Designing a minibinder against an ImmA/IrrE family metallo-endopeptidase

The target is an ImmA/IrrE family metallo-endopeptidase, with this sequence: MSTDDILHLTNRLRRKLNLYDRTYFPIVEFIETVLPEIDPKFSYLYVAKNEMPDTYAYFDNVANSIVVREDVYDRALNGSGRDRFTLAHELGHYVLHSSGVQLCRSDGGRVVTYCDPEWQANTFASKLLMPDHLIYTLTPSEISKEFGTSYQAAEIALYKAKKAKLAT

The starting binder has this sequence: QLPLFGLSTEELLEFFEKFAKSNPQFFLIFKMLYTVLFGFDFGDDDEDFSEEEYEERKKRFLEVMKKYFERRYGR

Predicted starting complex, target first:
């Protein structure tokens, strides 16, 4: 999936949630409260830090579950940009990789960037939290504050949004 | 117990609508869930609800919102 394909998908999700023009995406509440009403087979779980000390969160495609560490959940709920991005990344795996993860190849048998599932999940998280149409006229500081993301994530997202606008 | 005990369906919905006006985070959840259950446009679901389907979705909406409210505000 290209960057544009992922942007179309995340914008469609925001439209279906009546959030297309809202800056802040309530990622914790979506995963915990709304997604189970859309997909009855989906569950979310959180676990204590000592049960999962080296992992913040993950998507389990066999169980159809997002598992999150309680401290990550609590910080994301309180507005932590890093932890909100972590959850949006795992939602990306749920949306894009529910049938498992495959590395696709060019004709030469090499993995290309747009087929990398971690790149896809990061791109999904970035575009869901920071849609191009809402951010391209803002500064990274404004994006970080209004969209609830880190300054670095906002800076990268803005660069990509402006680059895409020039290419049209 | 507290603010939600004994409310009728209509009273509960009115309470949540008023609460959403004063609570932006609650408003976003209310709006998302309402859209998913009543305005969700995946083909046939948002047109021609029978009265039974409408009442079932309304009950589910209120059950989910009540759980969310008690979890976040009822401590």
């Amino acid at each position: 999936m290209s960057t544009d394909d992922i942007l179309h998908l995340t914008n469609r999700l925001r439209r279906k949630l009546n959030l297309y023009d809202r800056t802040y995406f309530p990622i914790v509440e979506f995963i915990e409260t709304v997604l189970p009403e859309i997909d009855p087979k989906f569950s979310y779980l959180y676990v204590a830090k000592n049960e999962m000390p080296d992992t913040y969160a993950y998507f389990d495609n066999v169980a159809n579950s997002i598992v999150v560490r309680e401290d990550v959940y609590d910080r994301a709920l309180n507005g932590s940009g890093r932890d909100r991005f972590t959850l949006a990344h795992e939602l990306g795996h749920y949306v894009l990789h529910s049938s498992g993860v495959q590395l696709c190849r060019s004709d030469g048998g090499r993995v290309v960037t747009y087929c990398d599932p971690e790149w896809q999940a990061n791109t999904f998280a970035s575009k869901l939290l920071m849609p191009d149409h809402l951010i391209y006229t803002l500064t990274p500081s404004e994006i970080s504050k209004e969209f609830g993301t880190s300054y670095q994530a906002a800076e990268i997202a803005l660069y990509k949004a402006k680059k895409a606008k020039l290419a049209t | 117990q507290l603010p939600l005990f004994g409310l009728s369906t209509e009273e509960l919905l009115e309470f949540f609508e008023k609460f959403a006006k004063s609570n932006p985070q609650f408003f976003l959840i209310f709006k998302m869930l309402y859209t998913v259950l009543f305005g969700f446009d995946f083909g046939d679901d948002d047109e021609d609800f029978s009265e039974e389907e409408y009442e079932e979705r309304k009950k589910r909406f209120l059950e989910v919102m009540k759980k969310y409210f008690e979890r976040r505000y009822g401590r």

All structures and shifts in binding described here are computational predictions, not experimental observations.

1. Changing binder Pro24 to Lys, in helix 2, is computed to be strongly unfavorable. The proline has no steady contact with the target, yet the variant cannot be placed on it with confidence, so lost contacts do not explain the result. Proline often suits the first turn of a helix and may help set the local fold here. The starting design remains the parent, the best design so far, on which the next change is made.

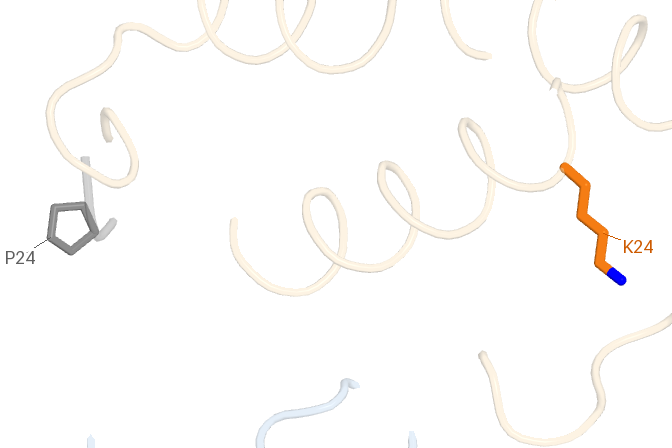
Binder Pro24 to Lys, laid onto the parent's pose, with the old side chain gray and the new one orange; target residues, blue in close-ups, are too distant to appear here. The close-ups each come from a single predicted structure, whose polar contacts are dashed; some don't hold up in repeat predictions, and the text doesn't count them.

2. Binder Leu28 to Lys, also in helix 2, comes out behind in the prediction. The leucine rests against target Arg22, whose side chain offers a hydrocarbon stem as well as a charged tip. Lysine would give up a branched nonpolar surface and bring a like charge to that arginine, which may be why no reliable binding pose emerges. Leu28 stays.

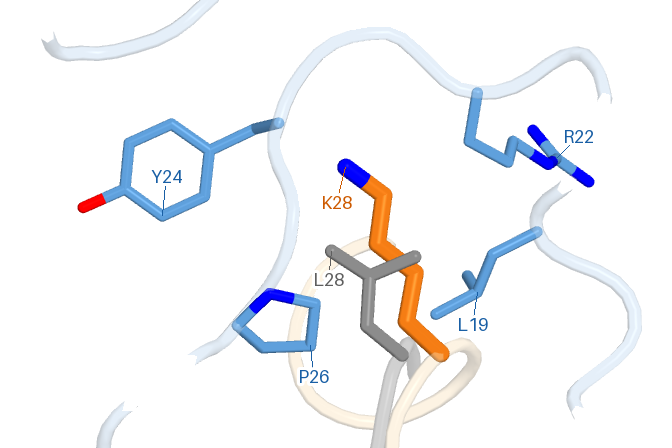
Binder Leu28 to Lys, with target Leu19, Arg22, Tyr24 and Pro26.

3. In helix 3, binder Arg72 to Glu comes out far behind in the prediction. The arginine forms a salt bridge with target Glu29 and lies against target Leu77, whereas the variant has no well-defined position on the target. The likely cause is that reversing the charge turns an attraction to Glu29 into a repulsion. The parent keeps its arginine.

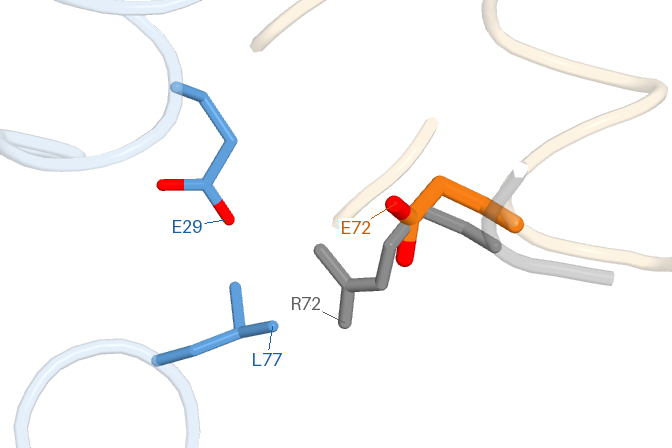
Binder Arg72 to Glu, with target Glu29 and Leu77.

4. Binder Gln25 to Val, early in helix 2, is computed to be favorable. The glutamine only grazes target Tyr24 and Glu29. Valine settles against Glu29, and binder Leu28 gains a contact with target Pro26. A compact side chain with little freedom to move probably fits the hydrocarbon part of the glutamate better than a long, polar one does. Val25 is carried forward in the new parent.

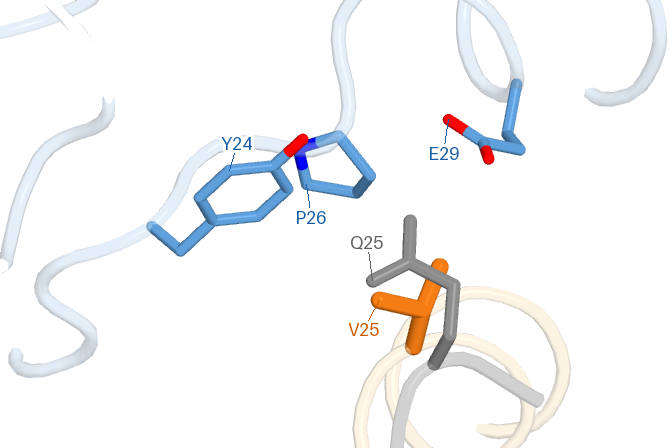
Binder Gln25 to Val, with target Tyr24, Pro26 and Glu29.

5. One helical turn along, binder Ile29 to Val comes out ahead in the prediction. Isoleucine touches target Pro26 and Glu29, while valine, one carbon smaller, touches only Glu29. The contacts alone therefore do not account for the gain. One possibility is that space is tight here, and trimming the side chain lets helix 2 sit more comfortably while keeping its nonpolar character. Val29 joins the parent.

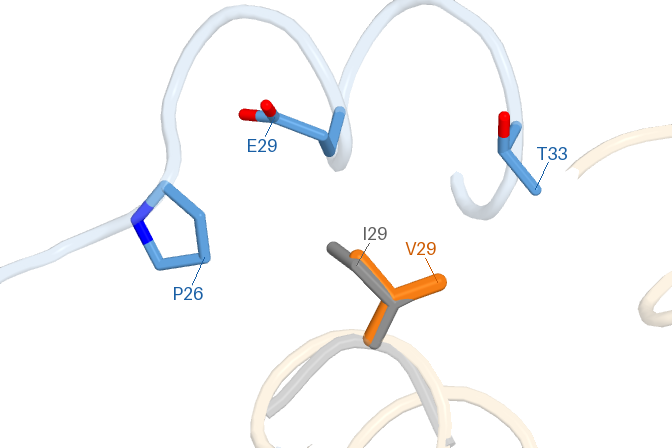
Binder Ile29 to Val, with target Pro26, Glu29 and Thr33.

6. This trial combines binder Asp41 to Asn, Val64 to Met, Arg71 to Val and Arg72 to Tyr, and the set is computed to be strongly unfavorable. Loop position 41 has no steady contact in either form, and Met64 meets target Glu37 as the valine does. In the parent, Arg71 makes a salt bridge to target Glu32 and a hydrogen bond to target Thr33; Val71 holds on to neither. Arg72 pairs with target Glu29 and Glu32 and hydrogen-bonds to target Tyr73, whereas Tyr72 lies against Glu29, keeps the contact with target Leu77 and offers Glu32 a hydrogen bond from a neutral group. Contacts along helix 2 shift too, with binder Leu28 reaching target Leu19 and Tyr24, and binder Leu33 trading target Glu37 for Val34. Losing the positive charges over this acidic patch is the most plausible cause, though no change is isolated. None is kept.

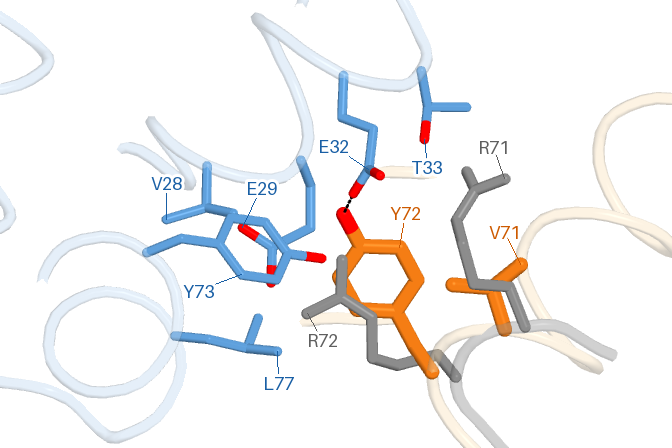
Binder Arg72 to Tyr and Arg71 to Val, with target Glu29, Glu32, Thr33, Tyr73 and Leu77 among the residues drawn.

7. Replacing binder Phe27 with Asp, in helix 2, is computed to be unfavorable. In the parent the ring lies against target Arg22. An aspartate might be expected to pair with that arginine, but it makes no lasting contact, and binder Lys31 also loses its packing and backbone hydrogen bond with target Asn18. The broad aromatic face seems to help hold the helix against this target loop, and Phe27 is retained.

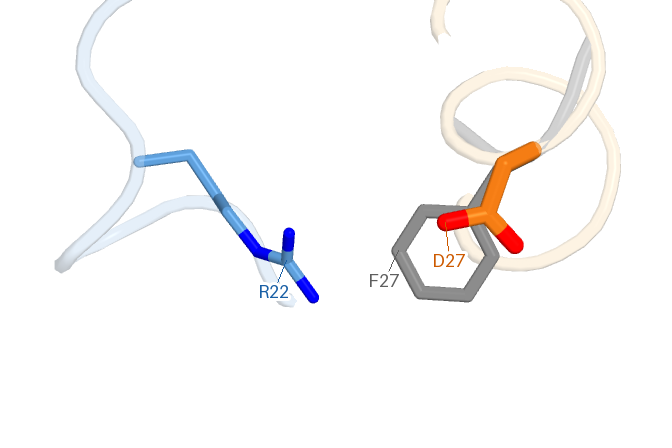
Binder Phe27 to Asp, with target Arg22.

8. With binder Leu28 changed to Tyr, the design comes out far behind in the prediction. Leucine fits against target Arg22 and Pro26; tyrosine keeps Arg22 but exchanges Pro26 for target Leu19. Meanwhile binder Phe27 comes away from Arg22, and binder Thr35 from target Asn18. Taken with the lysine result, this suggests a site suited to a medium-sized nonpolar side chain, where a longer one with a polar tip disturbs the fit. Leucine stays.

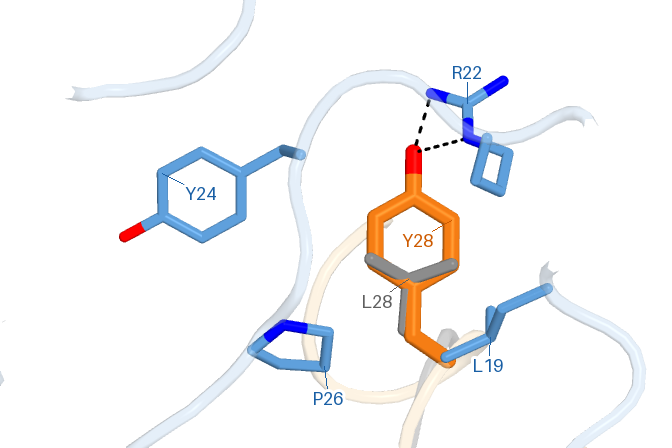
Binder Leu28 to Tyr, with target Leu19, Arg22, Tyr24 and Pro26.

9. Binder Ser22 to Lys, in helix 1, comes out about level with the parent in the prediction. Neither side chain engages the target, so the added length and charge presumably have little to act on. The change is not adopted.

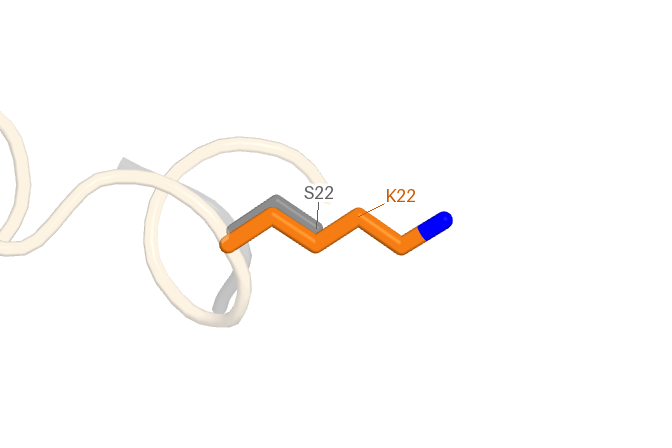
Binder Ser22 to Lys, with no target residue near enough to draw.

10. Shortening binder Lys59 to Ala, in helix 3, is computed to be roughly neutral. The position makes no steady target contact before or after, and alanine is generally comfortable in a helix. The parent is unchanged.

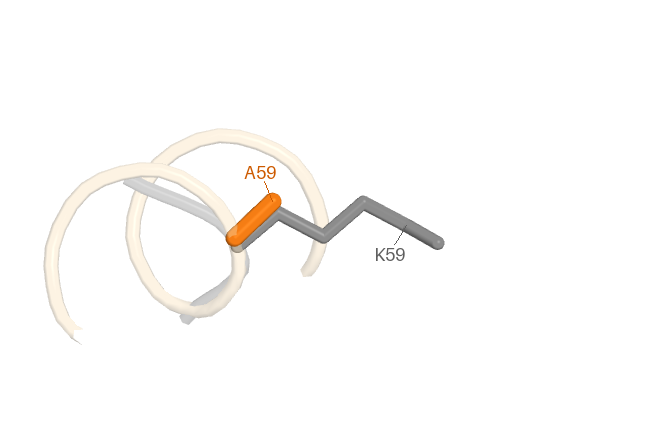
Binder Lys59 to Ala, with no target residue in range.

11. Binder Leu7 to Met, Lys18 to Glu, Lys31 to Arg and Thr35 to Ala together come out ahead in the prediction. Positions 7, in a loop, and 18, in helix 1, remain off the interface. On helix 2, Arg31 preserves the lysine's packing and backbone hydrogen bond with target Asn18 and adds a hydrogen bond to that residue's side chain, although it too sits near the like charge of target Arg22. Ala35 keeps the threonine's contact with target Leu17 and gives up the one with Asn18. Elsewhere, binder Leu28 gains target Tyr24 and binder Val36 gains target Glu37. Arginine's capacity to donate hydrogen bonds in several directions is an appealing explanation, but the credit belongs to the set. All four changes pass into the parent.

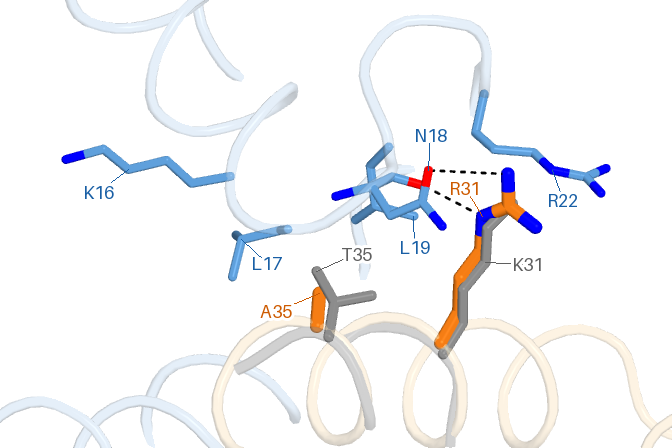
Binder Lys31 to Arg and Thr35 to Ala, with target Lys16, Leu17, Asn18, Leu19 and Arg22.

12. The combination of binder Val29 to Ala, Arg31 to Glu, Asp41 to Glu and Arg72 to Asn is computed to be strongly unfavorable. In the parent, Val29 touches target Glu29, Arg31 hydrogen-bonds to target Asn18, Asp41 rests against target Lys16, and Arg72 pairs with target Glu32 while touching target Leu77. No dependable pose is found for the variant. A glutamate side chain cannot donate arginine's hydrogen bonds, and asparagine cannot form a salt bridge, so either loss could matter, as could the reduced packing at 29. The set is dropped.

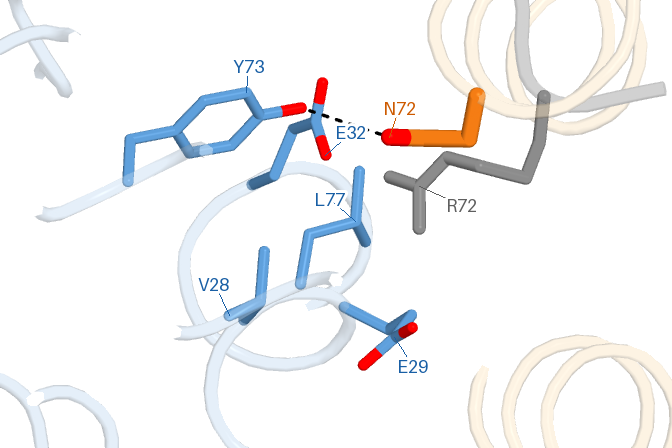
Binder Arg72 to Asn, with target Val28, Glu29, Glu32, Tyr73 and Leu77.

13. Binder Glu55 to Gln, in helix 3, makes essentially no difference to the prediction. It removes a negative charge while preserving shape, at a position where neither residue has a steady partner on the target. Glu55 remains.

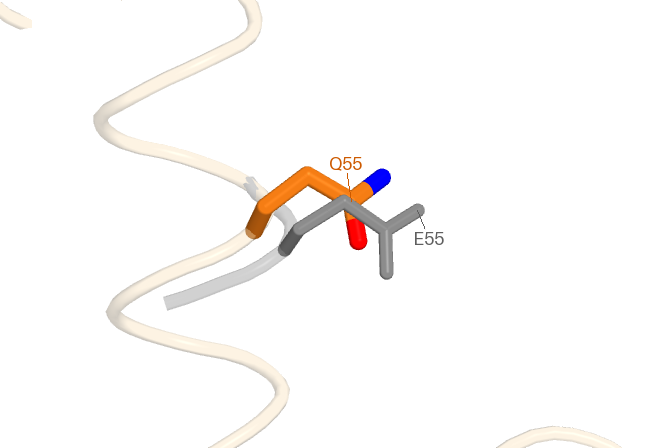
Binder Glu55 to Gln, with the target too distant to show.

14. Changing binder Asp48 to Pro is computed to be about neutral. The residue lies in the loop between helices 2 and 3 and stays clear of the target in both forms, and the loop appears to tolerate proline's stiffer backbone. Binder Leu28 picks up a contact with target Leu19, without evident benefit. The parent stands.

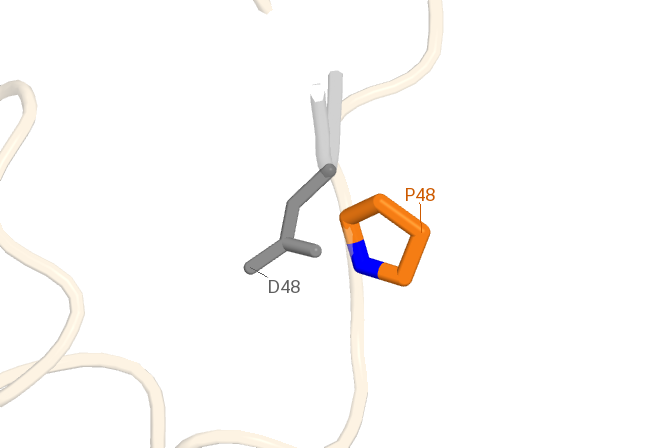
Binder Asp48 to Pro, with no target residue close enough to appear.

15. Binder Arg71 to Lys comes out roughly even in the prediction. Arginine both lies against target Glu32 and forms a salt bridge with it; lysine keeps only the salt bridge. The extra packing of the arginine thus seems dispensable, but with nothing gained, Arg71 stays.

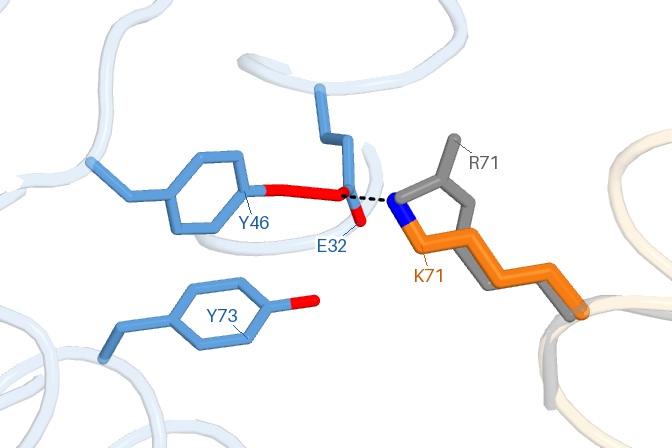
Binder Arg71 to Lys, with target Glu32, Tyr46 and Tyr73.

16. Made together, binder Leu28 to Trp, Val29 to Ser, Leu33 to Ala and Val64 to Arg come out far behind in the prediction. In the parent, Leu28 nestles among target Arg22, Tyr24 and Pro26, Val29 meets target Glu29, and Leu33 and Val64 lie against target Glu37. The variant's placement is too uncertain to assign contacts. Tryptophan may crowd position 28, as tyrosine appears to, while serine and alanine remove nonpolar surface. Any attraction between Arg64 and Glu37 seems not to compensate. The effects cannot be separated, and none of the changes is kept.

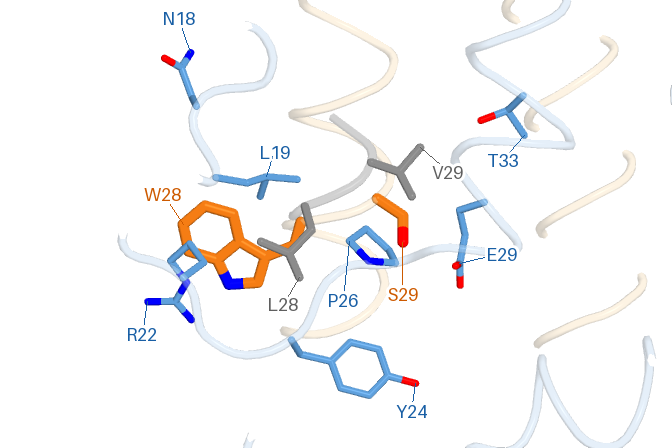
Binder Leu28 to Trp and Val29 to Ser, with target Arg22, Tyr24, Pro26 and Glu29 among the residues drawn.

17. Binder Arg31 to Lys, Phe40 to Leu, Arg60 to Lys and Arg71 to Gln are computed to be about neutral as a group. Lys31 keeps the hydrogen bond to the backbone of target Asn18 but loses the one to its side chain, and loop position 40 only brushes Asn18 either way. Lys60, on helix 3, preserves the salt bridge to target Glu37, while Gln71 replaces the salt bridge to target Glu32 with a hydrogen bond. Binder Tyr68 gains target Thr33, and binder Val36 loses Glu37. Unless opposing effects cancel, position 71 can do without its charge while Arg72 is present, and Arg31 alone is unlikely to explain trial 11. The parent is retained.

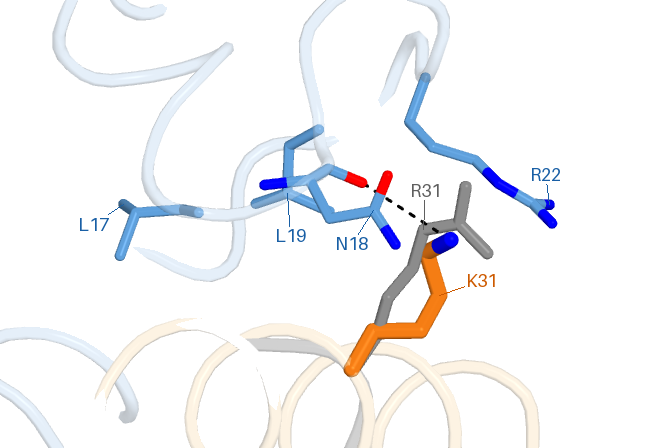
Binder Arg31 to Lys, with target Leu17, Asn18, Leu19 and Arg22.

18. In helix 3, binder Lys67 to Arg leaves the prediction about where it was. The lysine has no steady target contact, and the arginine just skims target Glu37, probably too loosely to matter. Binder Tyr68 again gains target Thr33 with no clear advantage. The change is not taken up.

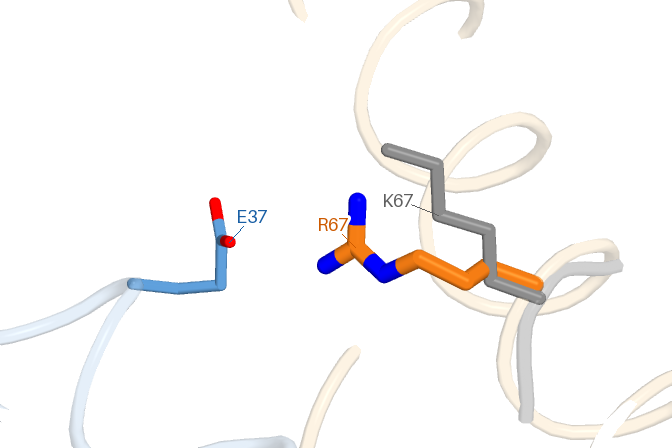
Binder Lys67 to Arg, with target Glu37.

The best design is the one from trial 11, which comes out far ahead of the start in the prediction and has a confidently modelled interface. It carries Leu7 to Met, Lys18 to Glu, Gln25 to Val, Ile29 to Val, Lys31 to Arg and Thr35 to Ala.

Its sequence is: QLPLFGMSTEELLEFFEEFAKSNPVFFLVFRMLYAVLFGFDFGDDDEDFSEEEYEERKKRFLEVMKKYFERRYGR

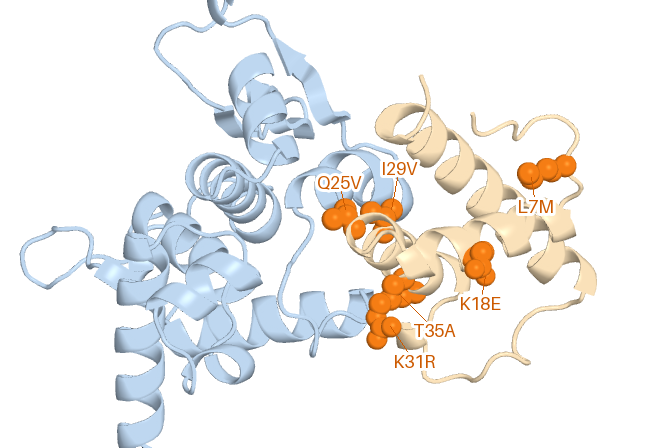
The whole final complex, with the target pale blue, the binder pale orange and the side chains that differ from the start as orange spheres.

Against this target, the predictions favor a closely fitted, mostly nonpolar face on binder helix 2. That means compact valines at 25 and 29 against target Glu29, phenylalanine at 27 against target Arg22, and leucine at 28 among target Arg22, Tyr24 and Pro26. Binder Met32 sits in a hydrophobic patch formed by target Leu17, Leu19, Pro26, Phe30 and Val34, and binder Leu33, Ala35 and Val36 extend the packing; Met32 and Val36 are never varied, so their value is inferred from contacts. At binder position 31, either arginine or lysine supplies a hydrogen bond to the backbone of target Asn18.

On helix 3, the predictions favor positive charge facing the target's glutamates. Binder Arg72, paired with target Glu32 and touching target Leu77, has the strongest case, since every variant lacking it falls far behind. Binder position 71 accepts lysine or, in one combination, glutamine, and position 60 pairs with target Glu37 as either arginine or lysine. Binder Val64 and Tyr68 add packing against target Glu37 and Glu29, respectively.

The binder changes that the predictions discourage are an acid at 27 or 72, a charged or bulky residue at 28, and lysine in place of Pro24. Shrinking 29 below valine, shrinking 33 or putting an acid at 31 is also suspect, though seen only in combinations. Single changes off the interface at 22, 48, 55 and 59, or at its edge at 67, do little for predicted binding.